The target was a DUF285 domain-containing protein from the Mycoplasma mycoides group, represented by a sequence that may cover just one of its domains: MSKVKSLYNTFAGAVSFNRNISNWVTSNVENMQGTFSRAKSFSQNLSKWDVKKVIITKDFNKEVQNTFGNENLPKFNISITYSK

The starting binder was an antibody Fv: VH: QVQLQQSGPELVRPGVSVKISCKGSGYTFTDAVVHWVKQSHAKSLEWIGVFLIPFNFANYNQKFKGRATMTVDKSSSTAYMELARLTSEDSAIYYCARGLMDNYNPLLPDYWGQGTSVTVSS VL: DIVLTQSPASLAVSLGQRATISCRASESLDGYVPDNVNWFQQKPGQPPKLLISAASTRASGVPARFIGSGSGTDFSLNIHPVEEDDTAMYFCQQDLFRPLTFGGGTKLEIK

Computed backbone of the complex, before any changes:
């Protein structure tokens, strides 16, 4: 868990996933690109995820900003950008 | 060297379950993910799911959810996939494949096991 | 699900010539970089072996004669020059969205 560096696409397209993962150790993660892209059911609170090393956030919550956004997002130091 | 060693061939009757093992060596098993893939007779490959070992979390292809169960024994560096309620359409070769979560793309199945032949006969 | 359509289904190529295998996706796979198509080689009686990741990156130990290219919905694997050892099935695979999906495969034979 402390050695995980990438959550690239980890739940991309996982349309029924909505389990509490707020206790995951994310302190070494650098890449969160697309992690919850199209994750249509996800709405857990990830604001306590340690994201200090994250340098890639592109498409983190693409197509689900209205159901997974705002106060529930990790407190990224950089903006989330979106393709297309 | 990275090796994924799978359990031997299975010949079973319809309606039973089969449980396939996949032992990983030559890498840090607990940093990895394990994919399971079905190859039916004519070459067709279907993704069953992936187990994210660092998070103890199984993500299934919806086509197999409810019939496939993926588990891991970290102490033996062994992943398992159990497929229930077998029919003749489940006769196939089943593969495990590795991905690394300390890699750029953990969904990339870079090393594969030798495959486990499952034959379902009446 | 993202459908990957490979063509041709079967290909016979003379030793030393070029083989070209096409993979077309049912929707764009370049939503963000890198491109999310991989190529696998499967020799008779063996498991698949990774050849190309991220559309164009050769895996360790893969000869330079295997060249992947493409973006968006259209991807290709070129093998030049073709050698006897290249007799195999070739599969494209996408890893952008769940479920992961494979193309139907292309059988390459050396004549």
């Amino acid at each position: 868990m402390s050695k995980v560096k990438s959550l690239y696409n980890t739940f991309a397209g996982a349309v029924s996933f909505n389990r509490n993962i707020s206790n995951w150790v994310t302190s070494n993660v650098e890449n969160m690109q697309g992690t919850f892209s199209r994750a249509k059911s996800f709405s857990q609170n990830l604001s306590k995820w340690d994201v200090k090393k994250v340098i890639i956030t592109k498409d983190f919550n693409k197509e689900v900003q209205n159901t997974f956004g705002n106060e529930n997002l990790p407190k990224f130091n950089i903006s989330i950008t979106y393709s297309k | 060297q990275v090796q994924l060693q799978q359990s031997g061939p299975e010949l079973v009757r319809p309606g039973v379950s089969v449980k396939i093992s996949c032992k990983g060596s030559g890498y840090t098993f607990t940093d990895a993910v394990v994919h399971w893939v079905k190859q039916s007779h004519a070459k067709s490959l279907e993704w069953i799911g992936v187990f994210l070992i660092p998070f103890n979390f199984a993500n299934y292809n919806q086509k197999f959810k409810g019939r496939a169960t993926m588990t891991v024994d970290k102490s033996s560096s062994t992943a398992y996939m159990e497929l229930a309620r077998l029919t003749s359409e489940d006769s196939a070769i089943y593969y495990c494949a590795r991905g690394l979560m300390d890699n750029y793309n953990p969904l990339l199945p870079d090393y594969w096991g030798q495959g486990t032949s499952v034959t379902v006969s009446s | 699900d993202i459908v990957l359509t490979q063509s041709p289904a079967s290909l016979a190529v003379s030793l030393g010539q070029r083989a070209t295998i096409s993979c077309r996706a049912s929707e764009s796979l370049d939503g963000y970089v890198p491109d999310n198509v991989n190529w696998f080689q499967q020799k008779p009686g063996q498991p698949p072996k990774l050849l190309i990741s991220a559309a164009s990156t050769r895996a360790s130990g893969v000869p330079a004669r295997f060249i992947g290219s493409g973006s968006g919905t259209d991807f290709s694997l070129n093998i030049h020059p073709v050698e006897e050892d290249d007799t195999a099935m070739y599969f494209c695979q996408q890893d952008l969205f769940r479920p992961l999906t494979f193309g139907g495969g292309t059988k390459l034979e050396i004549k």

Binder residues carry the prefix H: or L: for the heavy or light chain, and target residues have no prefix. Numbering runs sequentially along each chain rather than following an antibody scheme. All structures were computed, and every effect on binding was estimated from those models rather than measured.

The site lay on loops, mostly in the N-terminal half of the target. In the starting model, CDR-H2 met a largely hydrophobic patch, with H:Phe55 against Val4, Leu7 and Trp24, and H:Phe57 against Phe11, Phe17 and Arg19. CDR-H3 ran alongside the stretch from Val4 to Asn9, forming backbone hydrogen bonds with it. The light chain covered a more polar surface, where L:Tyr32 rested on Gln33, Lys58 and Asp59, L:Glu27 formed a salt bridge with Arg38, and L:Phe97 lay against Ala12 and Arg38.

## Variant 1: H:Phe57Ile and L:Leu96Ile

Combining H:Phe57Ile in CDR-H2 with L:Leu96Ile in CDR-L3 gave a poorer predicted binder than the starting design. H:Ile57 kept the contacts with Phe17 and Arg19 and reached Trp24, but lost Phe11. L:Ile96 only grazed Asn9 and Ala12, without the backbone hydrogen bond that the leucine had made to Asn9. A new hydrogen bond from H:Lys65 to Ser16 did not make up the difference. A branched aliphatic side chain may cover the target's two phenylalanines less well than a ring, although either change could have been responsible. Neither was kept.

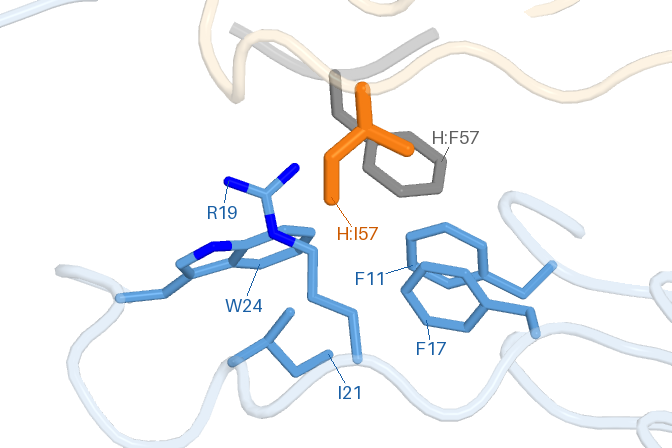
H:Phe57Ile, with the old side chain in gray, the new one in orange, and target residues Phe11, Phe17, Arg19, Ile21 and Trp24 in blue. These views use one predicted model apiece and draw its polar contacts as dashes; only those that persist from model to model count as bonds in the text.

## Variant 2: H:Phe57Tyr

H:Phe57Tyr, made alone, was predicted to weaken binding. The tyrosine still lay against Phe11 and Phe17 but no longer against Arg19. Since the two side chains differ only by a hydroxyl, this patch seemed to have little tolerance for extra length or polarity at the tip of the ring. The starting design remained the running best.

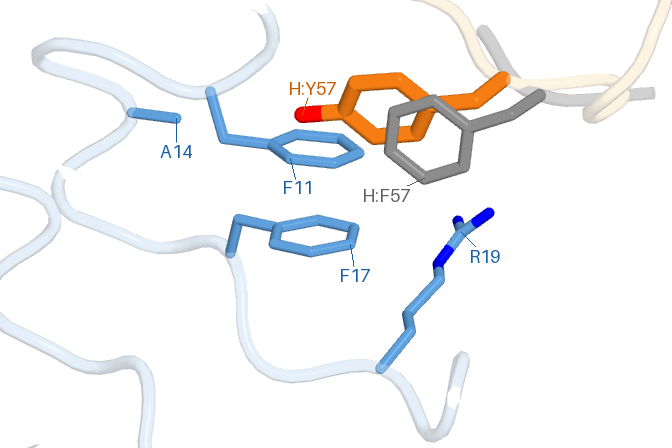
H:Phe57Tyr beside target residues Phe11, Ala14, Phe17 and Arg19.

## Variant 3: H:Phe55Tyr and H:Met101Phe

With H:Phe55Tyr in CDR-H2 and H:Met101Phe in CDR-H3, the modelled interface improved. H:Tyr55 gave up Leu7 but stayed against Val4 and Trp24, and it added a hydrogen bond to the backbone of Val25. H:Phe101 preserved the methionine's contact with Val4 and its main-chain hydrogen bond with Lys5, though not the one with Ser6.

Packing also spread elsewhere: H:Leu52 met Trp24, H:Phe57 reached Ile21 and L:Phe97 reached Gly13, while L:Leu96 lost its bond to Asn9. A hydroxyl that finds a backbone partner can repay the cost of leaving water, which offered a plausible explanation, but this variant could not separate the two changes. Both were carried forward in the new running best.

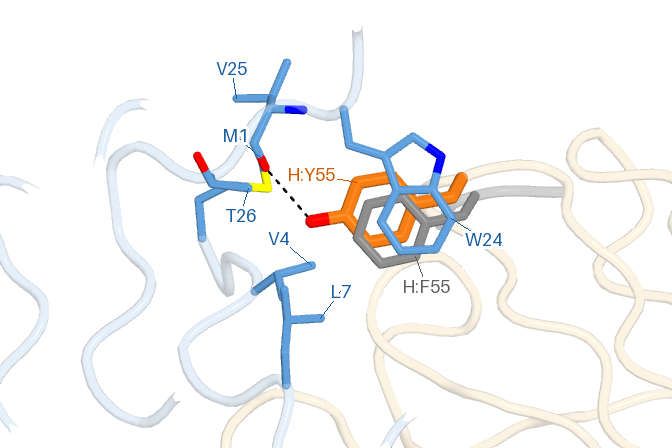
H:Phe55Tyr among target residues Val4, Leu7, Trp24, Val25 and Thr26.

## Variant 4: H:Leu52Phe and L:Phe97Ser

The pairing of H:Leu52Phe in CDR-H2 and L:Phe97Ser in CDR-L3 produced a much poorer predicted binder. The larger residue at H:52 lay against Thr10 instead of Trp24, and nearby H:Phe57 lost Ile21. L:Ser97 scarcely reached Ala12, Gly13 and Arg38, all of which the phenylalanine had covered. H:Phe101 gained a main-chain hydrogen bond with Ser6, but this apparently counted for little against the loss of packing in two separate regions. Both changes were discarded.

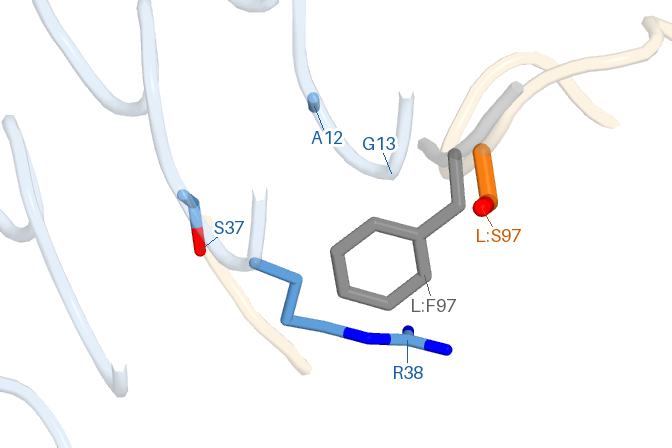
L:Phe97Ser with target residues Ala12, Gly13, Ser37 and Arg38.

## Variant 5: H:Phe101Ile and L:Tyr32Glu

When H:Phe101Ile was combined with L:Tyr32Glu in CDR-L1, the modelled interface deteriorated sharply. H:Ile101 lost both the contact with Val4 and the main-chain bond with Lys5, merely brushing Ser6, and H:Leu52 came away from Trp24. In the running best, L:Tyr32 hydrogen-bonded to Ser37 and rested on Asp59 and Lys62, whereas the glutamate made only a glancing contact with Gln33. A negative charge near Asp59 may have been unfavorable, and branching close to the backbone may have disturbed CDR-H3. The two effects could not be told apart, and neither change was retained.

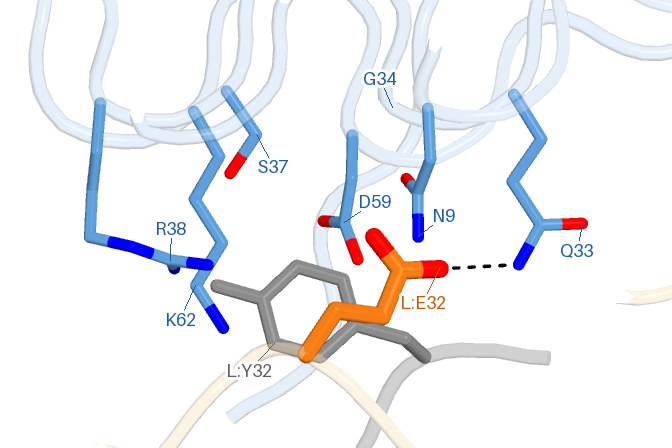
L:Tyr32Glu near target residues Gln33, Ser37, Arg38, Asp59 and Lys62.

## Variant 6: H:Ala58His

The single CDR-H2 change H:Ala58His was predicted to weaken binding greatly. Alanine and histidine both made only marginal contact with Arg19, and the one contact lost was in the other chain, between L:Phe97 and Ala12. These contacts did not explain so large an effect, although a bulky ring here might have altered how the Fv sat on the target. The alanine stayed.

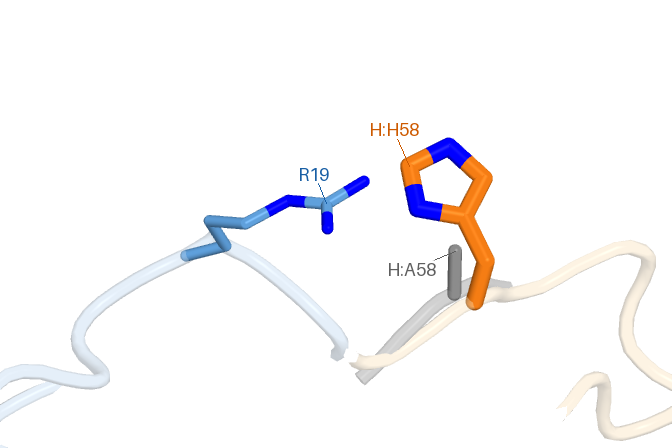
H:Ala58His next to target residue Arg19.

## Variant 7: H:Ala58Met and L:Tyr32Gln

The variant carrying H:Ala58Met and L:Tyr32Gln was a poorer predicted binder than the running best. The methionine found no consistent partner on the target, and its neighbor H:Phe57 lost Ile21. L:Gln32 skimmed several residues, including Gln33, Ser37 and Asp59, without reproducing the tyrosine's hydrogen bond or packing. A neutral replacement had thus lost those contacts just as a charged one had, suggesting that they depended on the ring's shape and reach. How much that cost was unclear, given the accompanying change at H:58, and both changes were dropped.

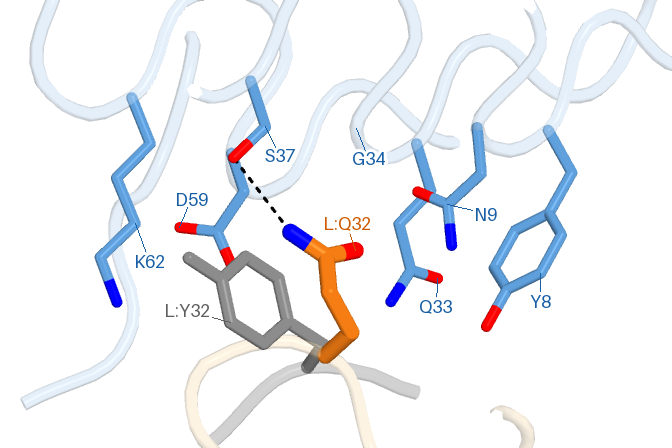
L:Tyr32Gln with target residues Tyr8, Asn9, Gln33, Ser37, Asp59 and Lys62.

## Variant 8: L:Leu100Ile

L:Leu100Ile, in CDR-L3, yielded a better predicted binder. Neither residue made a persistent contact with the target, so the contacts offered no explanation. Moving the branch point of the side chain may have influenced the shape of the loop or its packing within the Fv. The change became part of the running best.

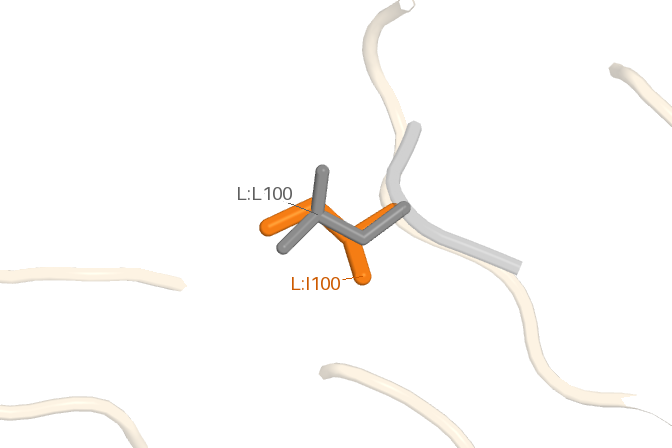
L:Leu100Ile, with no target residue near enough to be shown.

## Variant 9: H:Tyr55Phe

The reversion H:Tyr55Phe caused the modelled interface to deteriorate markedly. Phenylalanine kept Val4 and Trp24 and recovered Leu7, but could not hydrogen-bond to the backbone of Val25. Across the interface, L:Gly31 lost its backbone bond to Ser83 and L:Tyr32 exchanged Lys62 for Gln33. A new salt bridge between H:Asp31 and Lys3 did not compensate. Because only the hydroxyl had been removed, this variant isolated its importance, most likely as an anchor to the target's main chain. H:Tyr55 was retained.

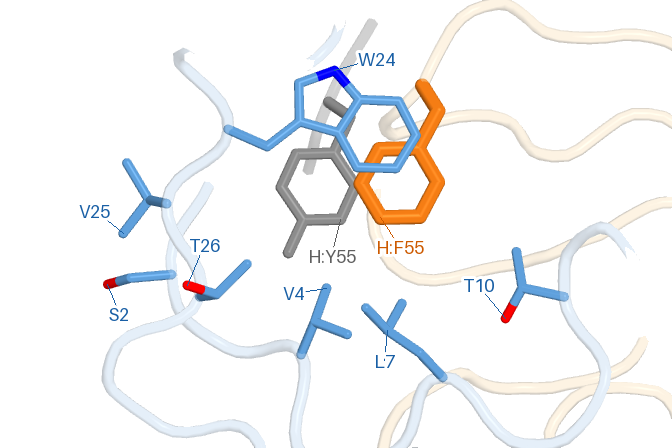
H:Tyr55Phe among target residues Val4, Leu7, Trp24, Val25 and Thr26.

## Variant 10: H:Asp31Tyr

In CDR-H1, H:Asp31Tyr was predicted to weaken binding. Both side chains lay against Lys3, so the larger ring gained no new partner. Aspartate probably suited the neighboring positive charge better, even though it formed no salt bridge in the running best. The change was not adopted.

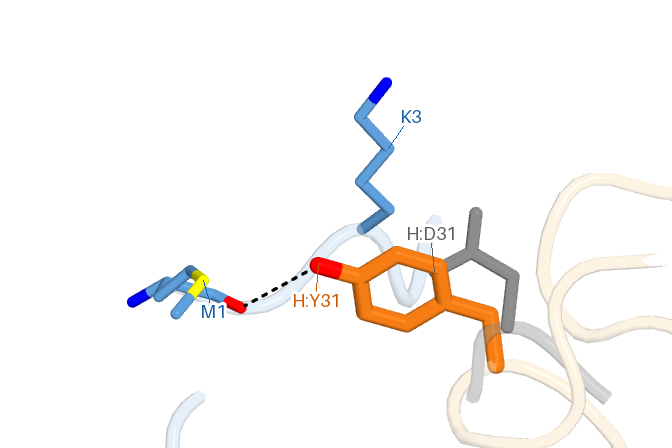
H:Asp31Tyr beside target residues Met1 and Lys3.

## Variant 11: L:Phe97Gly

L:Phe97Gly made the Fv a far poorer predicted binder. The phenylalanine had covered Ala12, Gly13 and Arg38, and without it the binder could not be placed reliably on the target, so no new contacts could be read. Small residues such as alanine and glycine leave a flat stretch of backbone on which a ring can lie, and the loss of that packing was a likely cause. Glycine may also have loosened the loop. The result agreed with the earlier variant containing serine here, and the phenylalanine was kept.

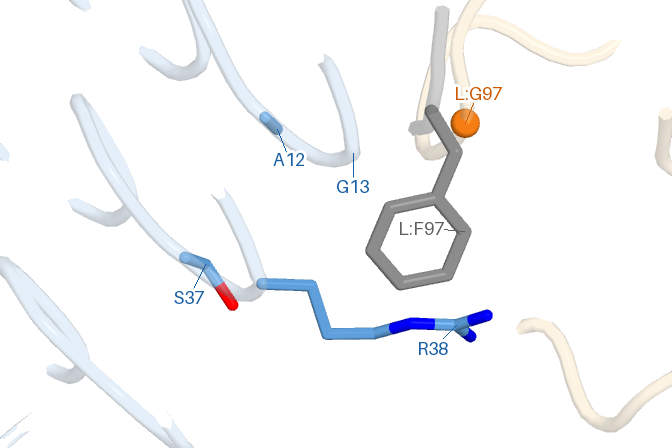
L:Phe97Gly, superimposed on the earlier design's pose, with target residues Ala12, Gly13, Ser37 and Arg38.

## Variant 12: H:Asn103Arg and L:Leu96Glu

Together, H:Asn103Arg in CDR-H3 and L:Leu96Glu in CDR-L3 were predicted to weaken binding substantially. The arginine, like the asparagine, hardly touched Ser6. The glutamate replaced a loosely engaged leucine and made hydrogen bonds to Tyr8 and Gln33, as well as a backbone bond to Asn9. However, H:Tyr104 lost its own contacts with Tyr8 and Gln33, and the salt bridge from L:Glu27 to Arg38 disappeared. The glutamate may simply have taken over partners that were already satisfied, at the price of burying a charge, although the arginine could also have contributed. The running best was unchanged.

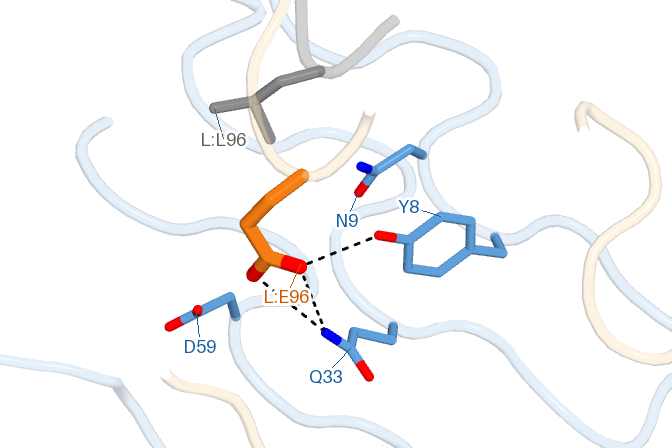
L:Leu96Glu with target residues Tyr8, Asn9, Gln33 and Asp59.

## Variant 13: H:Ala58Leu

With H:Ala58Leu, the modelled interface deteriorated. In the running best, the alanine now made a backbone hydrogen bond to Arg19, whereas the leucine had no stable contact with the target. H:Phe57 lost Ile21 and L:Phe97 lost Ala12 and Gly13, although H:Phe101 gained a main-chain bond with Ser6. Histidine, methionine and leucine had each been accompanied by lost packing at other positions, suggesting that a small residue at H:58 let the binder settle closely. Alanine was again retained.

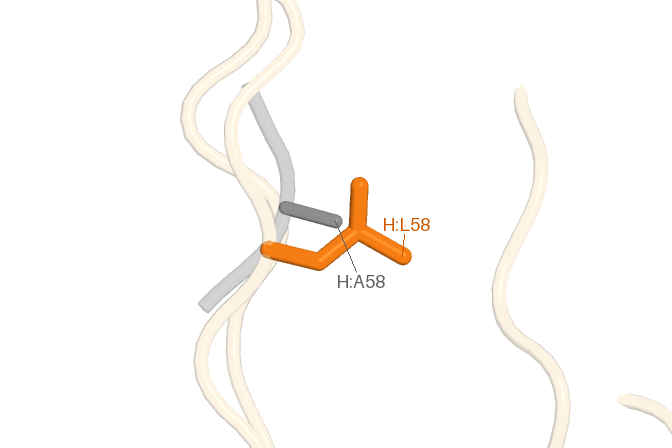
H:Ala58Leu, with no target residue close enough to appear.

## Variant 14: H:Asn59Leu

H:Asn59Leu, at the next position in CDR-H2, was predicted to strengthen binding. The asparagine had only brushed Thr10 and Phe11, but the leucine packed against Phe11. L:Arg98 also came to rest on Phe11 and H:Tyr55 on Val25, while L:Tyr32 lost Lys62. Replacing a polar amide with a hydrocarbon of similar size probably gave the target's ring a more complete nonpolar cover. This variant became the running best.

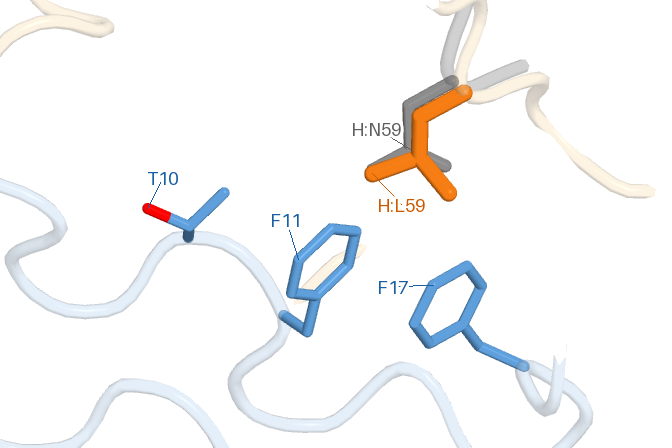
H:Asn59Leu beside target residues Thr10, Phe11 and Phe17.

## Variant 15: H:Phe57Arg and H:Leu59Tyr

Introducing H:Phe57Arg with H:Leu59Tyr gave a much poorer predicted binder. In the running best, H:Phe57 contacted Phe11, Phe17, Arg19, Ile21 and Trp24, with H:Leu59 also on Phe11. The variant had no dependable binding orientation, so its contacts were unknown. Arginine would have brought a positive charge into a hydrophobic patch beside Arg19, and tyrosine might have crowded Phe11, but neither explanation was tested alone. Both changes were rejected.

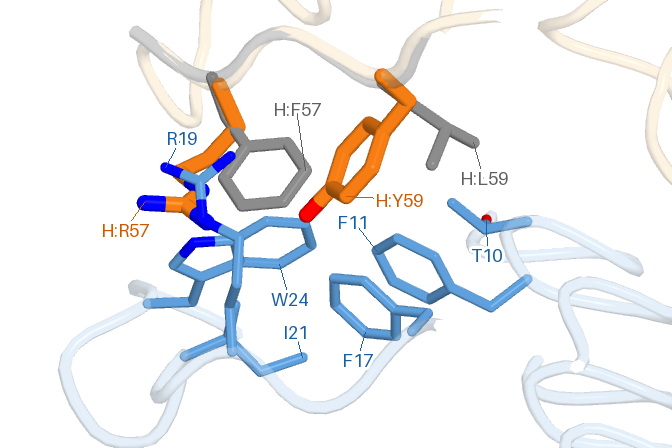
H:Phe57Arg and H:Leu59Tyr, superimposed on the earlier design's pose, with target residues Thr10, Phe11, Phe17, Arg19, Ile21 and Trp24.

## The resulting design and the target's preferences

The best design overall was variant 14, which carried H:Phe55Tyr, H:Asn59Leu, H:Met101Phe and L:Leu100Ile. It was a far better predicted binder than the starting Fv, and its interface was modelled with confidence.

Its sequence was: VH: QVQLQQSGPELVRPGVSVKISCKGSGYTFTDAVVHWVKQSHAKSLEWIGVFLIPYNFALYNQKFKGRATMTVDKSSSTAYMELARLTSEDSAIYYCARGLFDNYNPLLPDYWGQGTSVTVSS VL: DIVLTQSPASLAVSLGQRATISCRASESLDGYVPDNVNWFQQKPGQPPKLLISAASTRASGVPARFIGSGSGTDFSLNIHPVEEDDTAMYFCQQDLFRPITFGGGTKLEIK

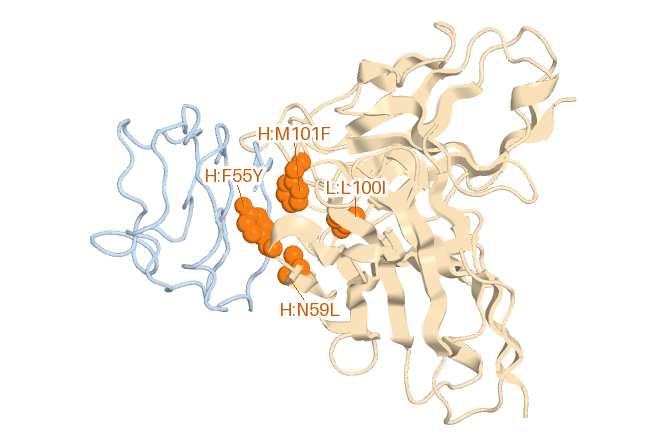
The whole final complex, with the target in pale blue, the binder in pale orange, and side chains that differ from the start as orange spheres.

The predictions favored a binder whose CDR-H2 closely covered the hydrophobic patch around Phe11, Phe17, Ile21 and Trp24. This meant an unsubstituted aromatic ring at H:57, a nonpolar leucine at H:59, a small alanine between them, and a tyrosine at H:55 able to hydrogen-bond to the backbone of Val25. They also favored a ring at L:97 over Ala12, Gly13 and Arg38, aspartate over tyrosine at H:31 beside Lys3, and, for unexplained reasons, isoleucine at L:100. Support for H:Leu52, H:Phe101 and L:Tyr32 was less direct, since those positions were only ever changed alongside another.

The predictions disfavored bulk at H:58, polarity at H:57, and removal of the hydroxyl at H:55 or the ring at L:97. More tentatively, they argued against new charges near the existing polar contacts, in which H:Tyr104 engaged Tyr8 and Gln33 and L:Glu27 paired with Arg38. The modelled gains came from modest changes that extended the interface while leaving its main contacts in place.